# Replacements in a minibinder against a halobacterial PAS fold protein

The target was a PAS fold domain-containing protein from Halobacteria.

Target sequence: MDRGPTPRPELRAALREALTADRGSFRDSVDRLASEYDFDAQRLGADPETFDPPAAVAPLDVSDREPVWRAWMLAEAPLGVVVAGAAYHDNPVLYANRATRRLTGHSLAALWGENLRRLQGPGTDGAAVDTLRNALRNWNGVTVELRNYRADGTPFTNRVTLVPSPGDDGTVRHWFGLQAAVPAD

Starting binder sequence: MTKEELKKLVDRKLHKLLNALSQYGIYFSRKIVRAMDEYFTNNLEAFEKFEKFVEEYVKEEKKKR

Predicted structure:
Amino acid sequence: MDRGPTPRPELRAALREALTADRGSFRDSVDRLASEYDFDAQRLGADPETFDPPAAVAPLDVSDREPVWRAWMLAEAPLGVVVAGAAYHDNPVLYANRATRRLTGHSLAALWGENLRRLQGPGTDGAAVDTLRNALRNWNGVTVELRNYRADGTPFTNRVTLVPSPGDDGTVRHWFGLQAAVPAD
Amino acid sequence: MTKEELKKLVDRKLHKLLNALSQYGIYFSRKIVRAMDEYFTNNLEAFEKFEKFVEEYVKEEKKKR
Repeated sequence: MDRGPTPRPELRAALREALTADRGSFRDSVDRLASEYDFDAQRLGADPETFDPPAAVAPLDVSDREPVWRAWMLAEAPLGVVVAGAAYHDNPVLYANRATRRLTGHSLAALWGENLRRLQGPGTDGAAVDTLRNALRNWNGVTVELRNYRADGTPFTNRVTLVPSPGDDGTVRHWFGLQAAVPAD
Repeated sequence: MTKEELKKLVDRKLHKLLNALSQYGIYFSRKIVRAMDEYFTNNLEAFEKFEKFVEEYVKEEKKKR
């Protein structure tokens, strides 16, 4: 059984806060968290406008560069990080970090453009799905736990935090997802 | 109002309308949204009719709950 690392609750909360901060504060937070949680921060020197995204997600629309750059800077964080587009595009995945790919068993290419409901299955609780849908509708963050399935069919309980990413005009055109396997109950 | 200011206004309003429609399982490709942005920026009468349509659609869908 492949169960990704059990995340510390402090890292989830810190990333939720960092992802909603301005660019400079986000950068400072990643620098601090990389030291605290001992993950690679080589990418701190890259800018959203010029960084070289993975081939599987390139080329990026201009409006996607900053949100994808934020998730890409967290490539080696020990918590799953996904960035997706707007709800009216059905929240297509634009990037998923290494922890997400290890947790789900899906490659970046397999996830790209897909809605993460593909991780759901027969044992997924409809009430948890409704809670996620309501958050997407209302542009609110939320944390829920729901049954997901790895690429090989192995079930796990995914603790998911949705983080809305508003543009300058307040409209939410991107979403971050923070993910980790937790013990079932 | 400049053309660029009008484009930003239409774009912002359009995204809010499309988000409302997505609540009822109606999704749009990026290509279609770009076409809608361009068309409505150049035809405000059509955009106002679309706004009214979405408002009525949402109103009718809420009655089904």

All structures and binding outcomes described here were computed, not measured.

(1) L18→N + R34→N was predicted to weaken binding greatly relative to the starting binder, which remained the current lead. L18, on the binder's first helix, had rested against target Y88, while R34, on the second, only grazed target D61. The design could not be placed reliably on the target, perhaps because polar asparagine is a poor substitute for leucine beside an aromatic ring.

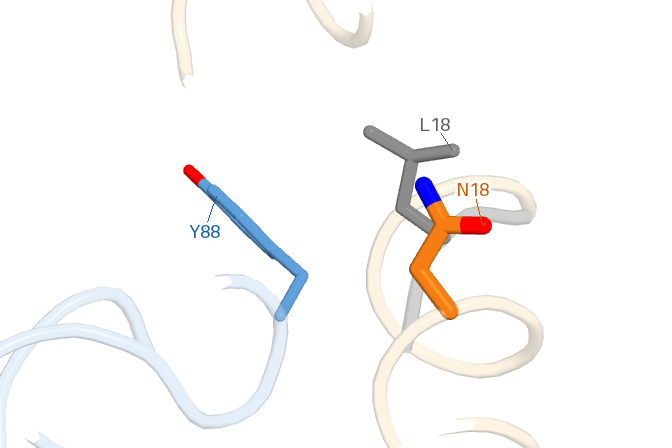
L18→N beside target Y88, with the old side chain in gray, the new one in orange and the target in blue. In every panel, a dashed line is a polar contact in that particular model; the text follows the consensus of the predictions, so the two can differ.

(2) D11→Y + H15→F was computed to be unfavorable and was dropped. On the first helix, D11 had formed a salt bridge with target R173, and H15 had hydrogen-bonded to target Y88 and R173. No dependable complex emerged, but tyrosine lacks the charge for that bridge, and a phenylalanine side chain cannot make those hydrogen bonds.

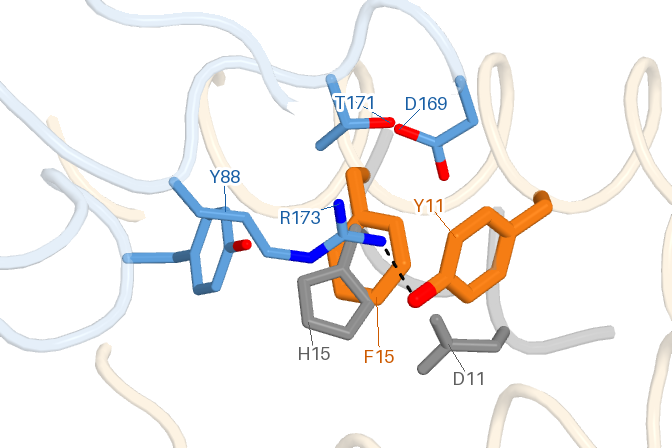
D11→Y + H15→F with target Y88, D169, T171 and R173.

(3) R12→K + L18→I + S29→R was predicted to be very harmful. R12, on the first helix, had lightly touched target D169 and T171, and S29, in the loop after that helix, had brushed target H89. Only L18 had made a substantial contact, with target Y88, but the new binding mode was uncertain and no single replacement could be blamed.

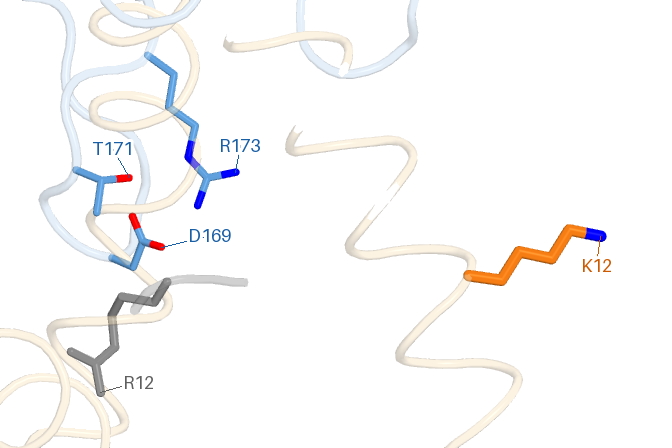
R12→K, overlaid on the earlier pose, near target D169, T171 and R173.

(4) R65→N was predicted to be harmless but brought no clear gain, and it was not kept. Neither side chain made a lasting contact with the target from this position at the binder's C-terminus.

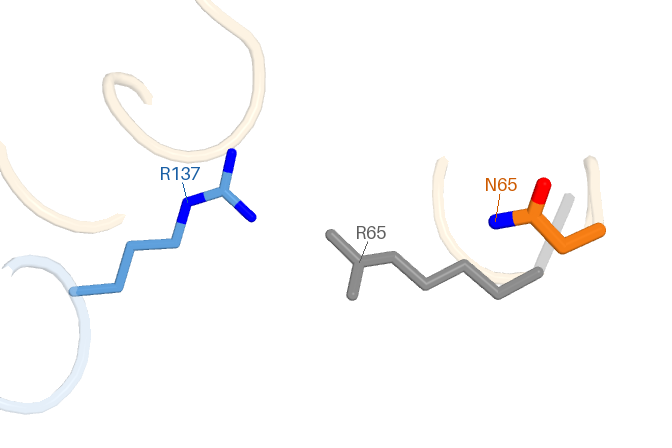
R65→N shown with target R137.

(5) For S22→D + R30→Q, the computed effect was strongly unfavorable, and the binder found no reliable placement. S22, on the first helix, had sat against target A87 and Y88. R30, on the second, had lain against target H89 and formed salt bridges with target D61 and D64. Losing the positive charge, or pressing a carboxylate against nonpolar groups, could each have been costly.

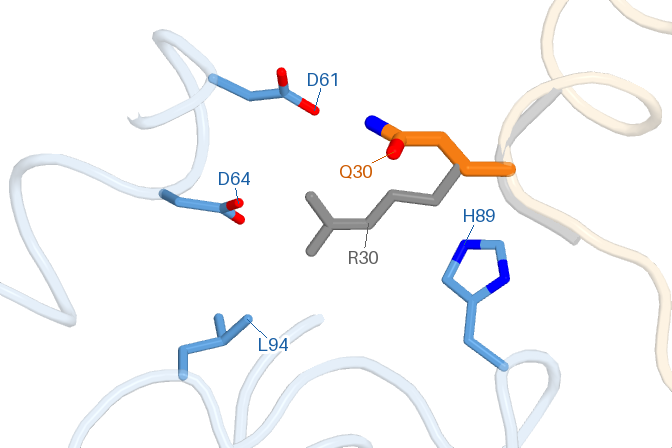
R30→Q, overlaid on the earlier pose, with target D61, D64 and H89.

(6) S29→Q + R30→H + V33→N was predicted to weaken binding severely, leaving the complex poorly defined. Histidine is shorter than arginine and mostly uncharged, so it probably could not sustain the salt bridges to target D61 and D64. Asparagine also put a polar group on the second helix where V33 had covered target Y88 and H89.

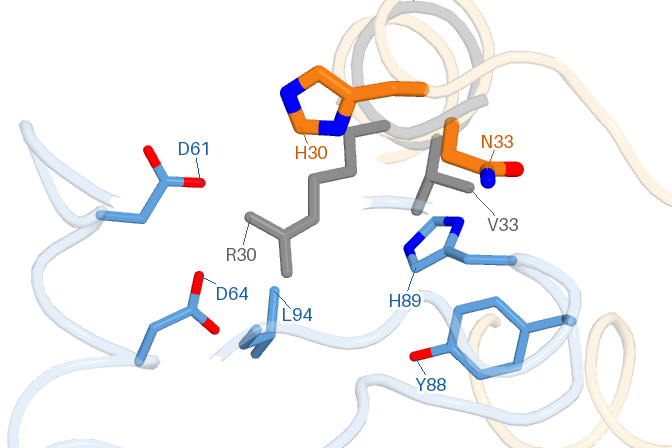
R30→H + V33→N, overlaid on the earlier pose, with target D61, D64, Y88 and H89.

(7) S29→T was predicted to be helpful, and this design became the current lead. Threonine, like serine, only brushed target H89, so the contacts did not explain the gain. Its branched side chain may have steadied the binder's loop, where the backbone of neighboring F28 hydrogen-bonded to target Y88 and H89.

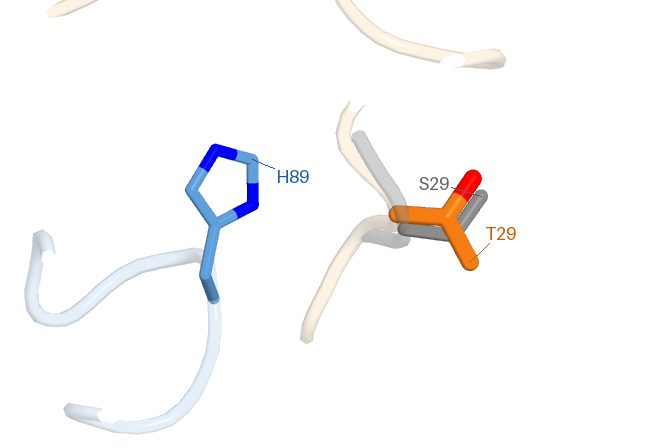
S29→T beside target H89.

(8) S22→N + R30→Y was computed to be highly unfavorable against the current lead, and gave no trustworthy structure. Tyrosine removed the positive charge facing target D61 and D64, while asparagine added bulk against target A87 and Y88. Either could have accounted for the loss.

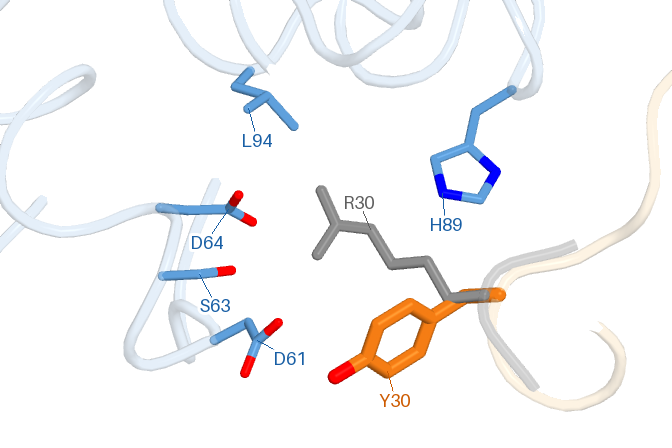
R30→Y, overlaid on the earlier pose, with target D61, D64 and H89.

(9) With L18→W + Y27→K + T29→Q, binding was predicted to weaken sharply. Binder loop residue Y27 had lain against target Y88 and D90, hydrogen-bonding to the latter. The new contacts could not be established, but the design gave up that ring and the helpful threonine, and tryptophan may have crowded target Y88.

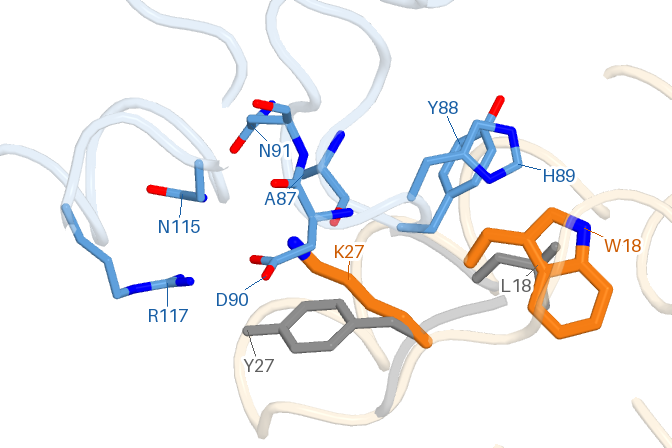
L18→W + Y27→K, overlaid on the earlier pose, with target A87, Y88, D90 and R117.

(10) Y27→R alone was predicted to be very harmful. Although arginine could in principle pair with target D90, the binder no longer settled into a credible position. This suggested that the current lead depended on the tyrosine's fit against target Y88 and D90.

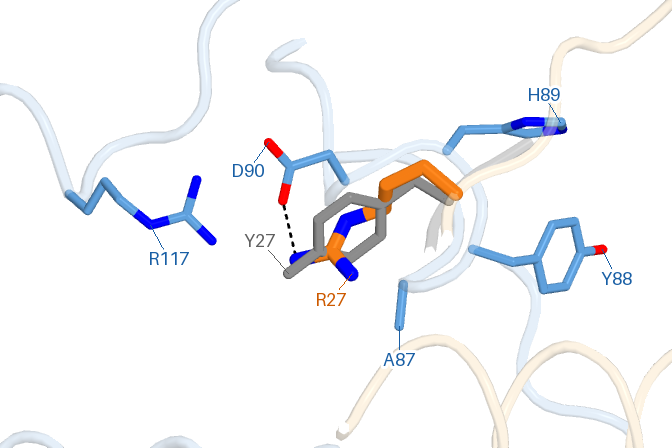
Y27→R with target Y88, D90 and R117.

(11) Q23→V + R30→V was computed to be strongly unfavorable, with no convincing complex. Q23, late in the first helix, had leaned on target R137. Valine is shorter than either original residue and has no charge to offer target D61 and D64, so lost salt bridges were again a plausible cause.

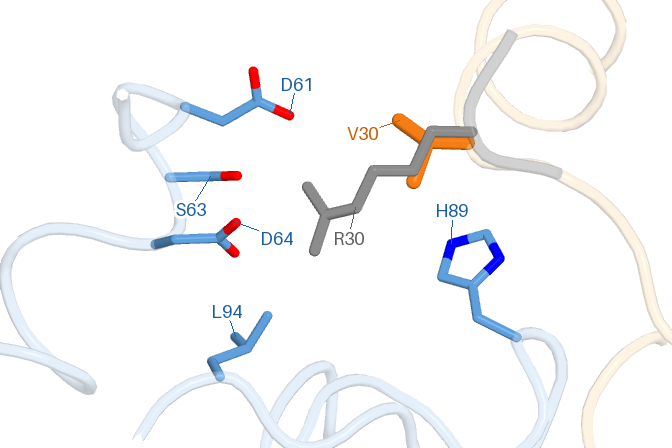
R30→V with target D61, D64 and H89.

(12) K16→S + S22→Q + F28→Y was predicted to weaken binding greatly, and the binder's placement became uncertain. K16, on the first helix, had lain along target W139, which serine would struggle to reach, and glutamine may have been too large beside target A87 and Y88. F28 had bonded through its backbone, so its contacts said little about the added hydroxyl.

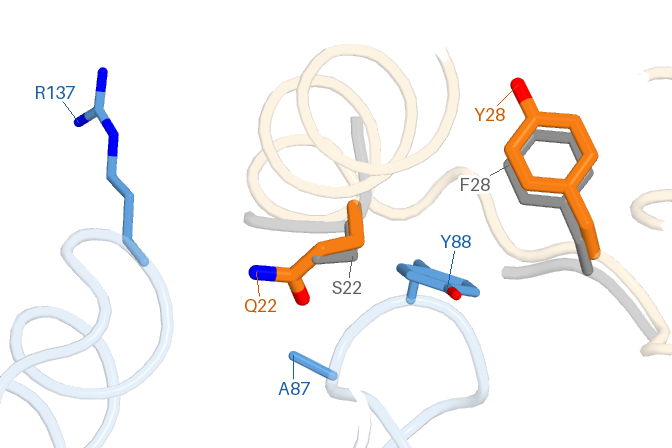
S22→Q + F28→Y with target A87, Y88 and R137.

(13) The combination R12→N + L18→D + S22→A was predicted to be highly harmful. In the current lead, R12 had rested on target T171, L18 on target Y88, and S22 on target A87 and Y88. Putting a charge in place of leucine against the aromatic ring was a likely cause, though there was no reliable structure to support this.

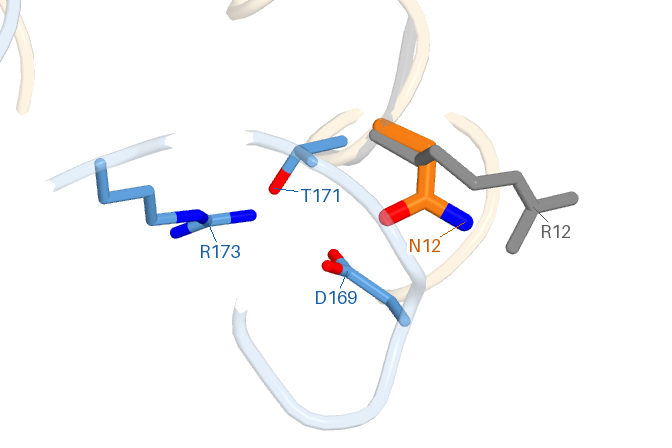
R12→N, overlaid on the earlier pose, near target D169, T171 and R173.

(14) For D11→N + Y27→D, the computed result was very unfavorable, and the binding mode was unresolved. Asparagine removed the charge that had paired with target R173. Aspartate replaced the ring lying on target Y88 with a negative charge that target D90 would be expected to repel.

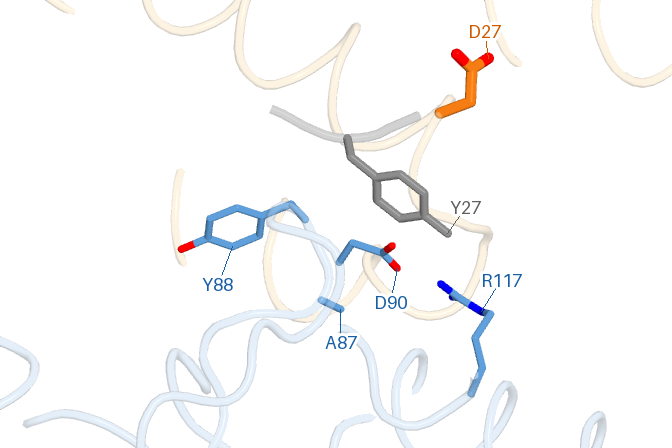
Y27→D, overlaid on the earlier pose, with target Y88, D90 and R117.

(15) R12→K + N19→H + Q23→F, all on the first helix, was predicted to strengthen binding and joined T29 in the current lead. Where R12 had rested on target T171, K12 lay against target D169 and hydrogen-bonded to its backbone. H19 kept the asparagine's hydrogen bonds to target W139 and the backbone of target R137, and added packing against R137. F23 extended the glutamine's contact with target R137 to target R133, plausibly because a flat ring sits well against arginine side chains. Binder K62 also came near the like-charged target R137. The gain could not be assigned to any one replacement.

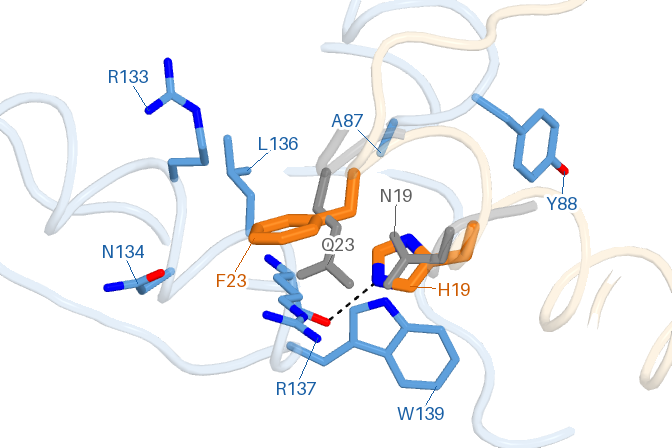
N19→H + Q23→F with target R133, L136, R137 and W139.

(16) D11→G + Y27→R left predicted binding essentially unchanged and was not carried forward. Glycine gave up the salt bridge to target R173 but also removed a negative charge near target D169. R27 stayed against target Y88 and D90, trading the hydrogen bond to D90 for a salt bridge while approaching the positive target R117. Elsewhere, binder F23 gained contact with target A87 and L136, binder K12 lost its hydrogen bond, and binder K62 moved away from target R137. These changes may have canceled out. The contrast with design 10 could reflect either the remodeled first helix or the accompanying glycine.

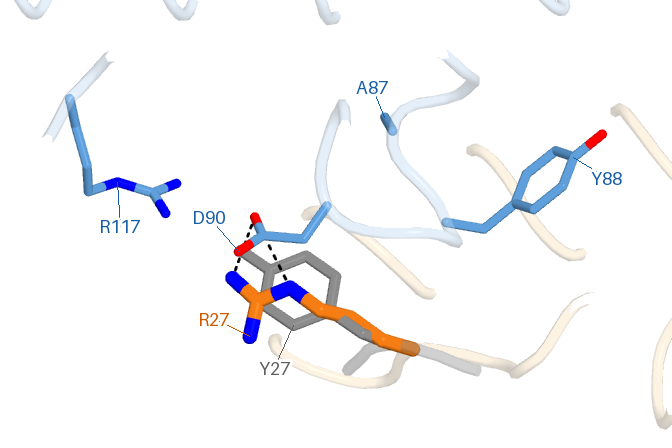
Y27→R with target A87, Y88, D90 and R117.

(17) S22→I was predicted to weaken binding severely. Isoleucine kept the contacts with target A87 and Y88 and also reached target R137, but binder F23 lost its contact with target R133, and binder K62 moved away from target R137. The larger, branched side chain probably acted as a wedge at a point of close approach.

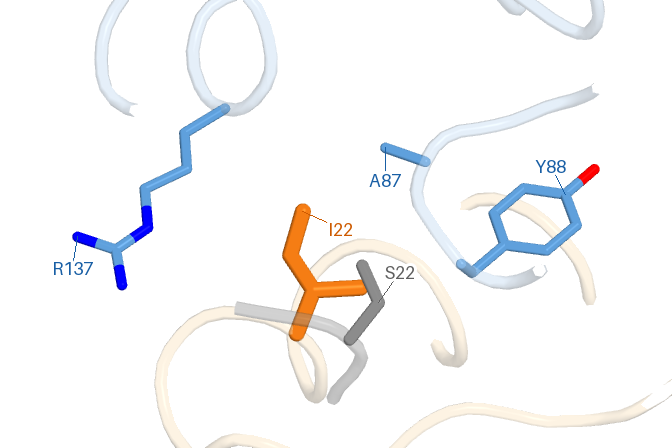
S22→I with target A87, Y88 and R137.

(18) S22→A + R30→K was computed to be favorable, and both replacements were kept. A22 sat against target A87 and Y88 as serine had, and K30 preserved the salt bridges to target D61 and D64 and the contact with target H89. Binder F23 gained contact with target A87 and L136, and binder K62 no longer lay near target R137. Small, nonpolar alanine may have allowed a snugger fit, although its effect was not separated from that of lysine.

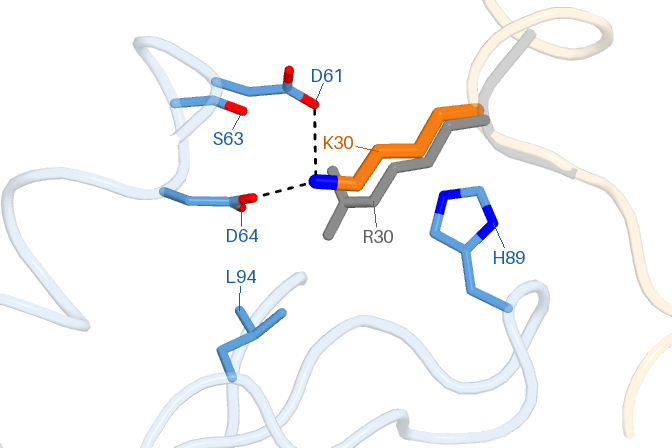
R30→K with target D61, D64 and H89.

Design 18 was the best overall, with a confidently modeled interface and far better predicted binding than the starting binder. It carried R12→K + N19→H + S22→A + Q23→F + S29→T + R30→K.

Final binder sequence: MTKEELKKLVDKKLHKLLHALAFYGIYFTKKIVRAMDEYFTNNLEAFEKFEKFVEEYVKEEKKKR

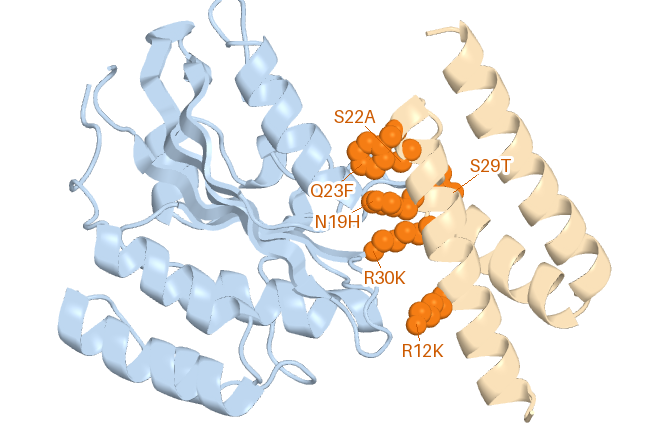
The final complex, with the target in pale blue, the binder in pale orange and the side chains that differ from the start as orange spheres.

The predictions favored a binder that enclosed target Y88, using nonpolar L18 and V33, a hydrogen-bonding H15, the ring of Y27 and the backbone of F28. Beside these, they favored a small residue, alanine or serine, at binder position 22. On one flank, they favored arginine or lysine at binder position 30, facing target D61 and D64, although that position was never changed alone. On the other, binder K12, H19 and F23 were favorable as a set, supplying hydrogen bonds and packing across target D169, W139, R137 and R133. Threonine was preferred to serine at binder position 29 despite making little contact.

Designs fared poorly in the predictions when they enlarged binder residue 22, removed the positive charge at position 30 or replaced L18, though most of that evidence came from combined replacements. Tyrosine was the safest choice at binder position 27, where arginine was computed to be very unfavorable in one setting and merely tolerated in another.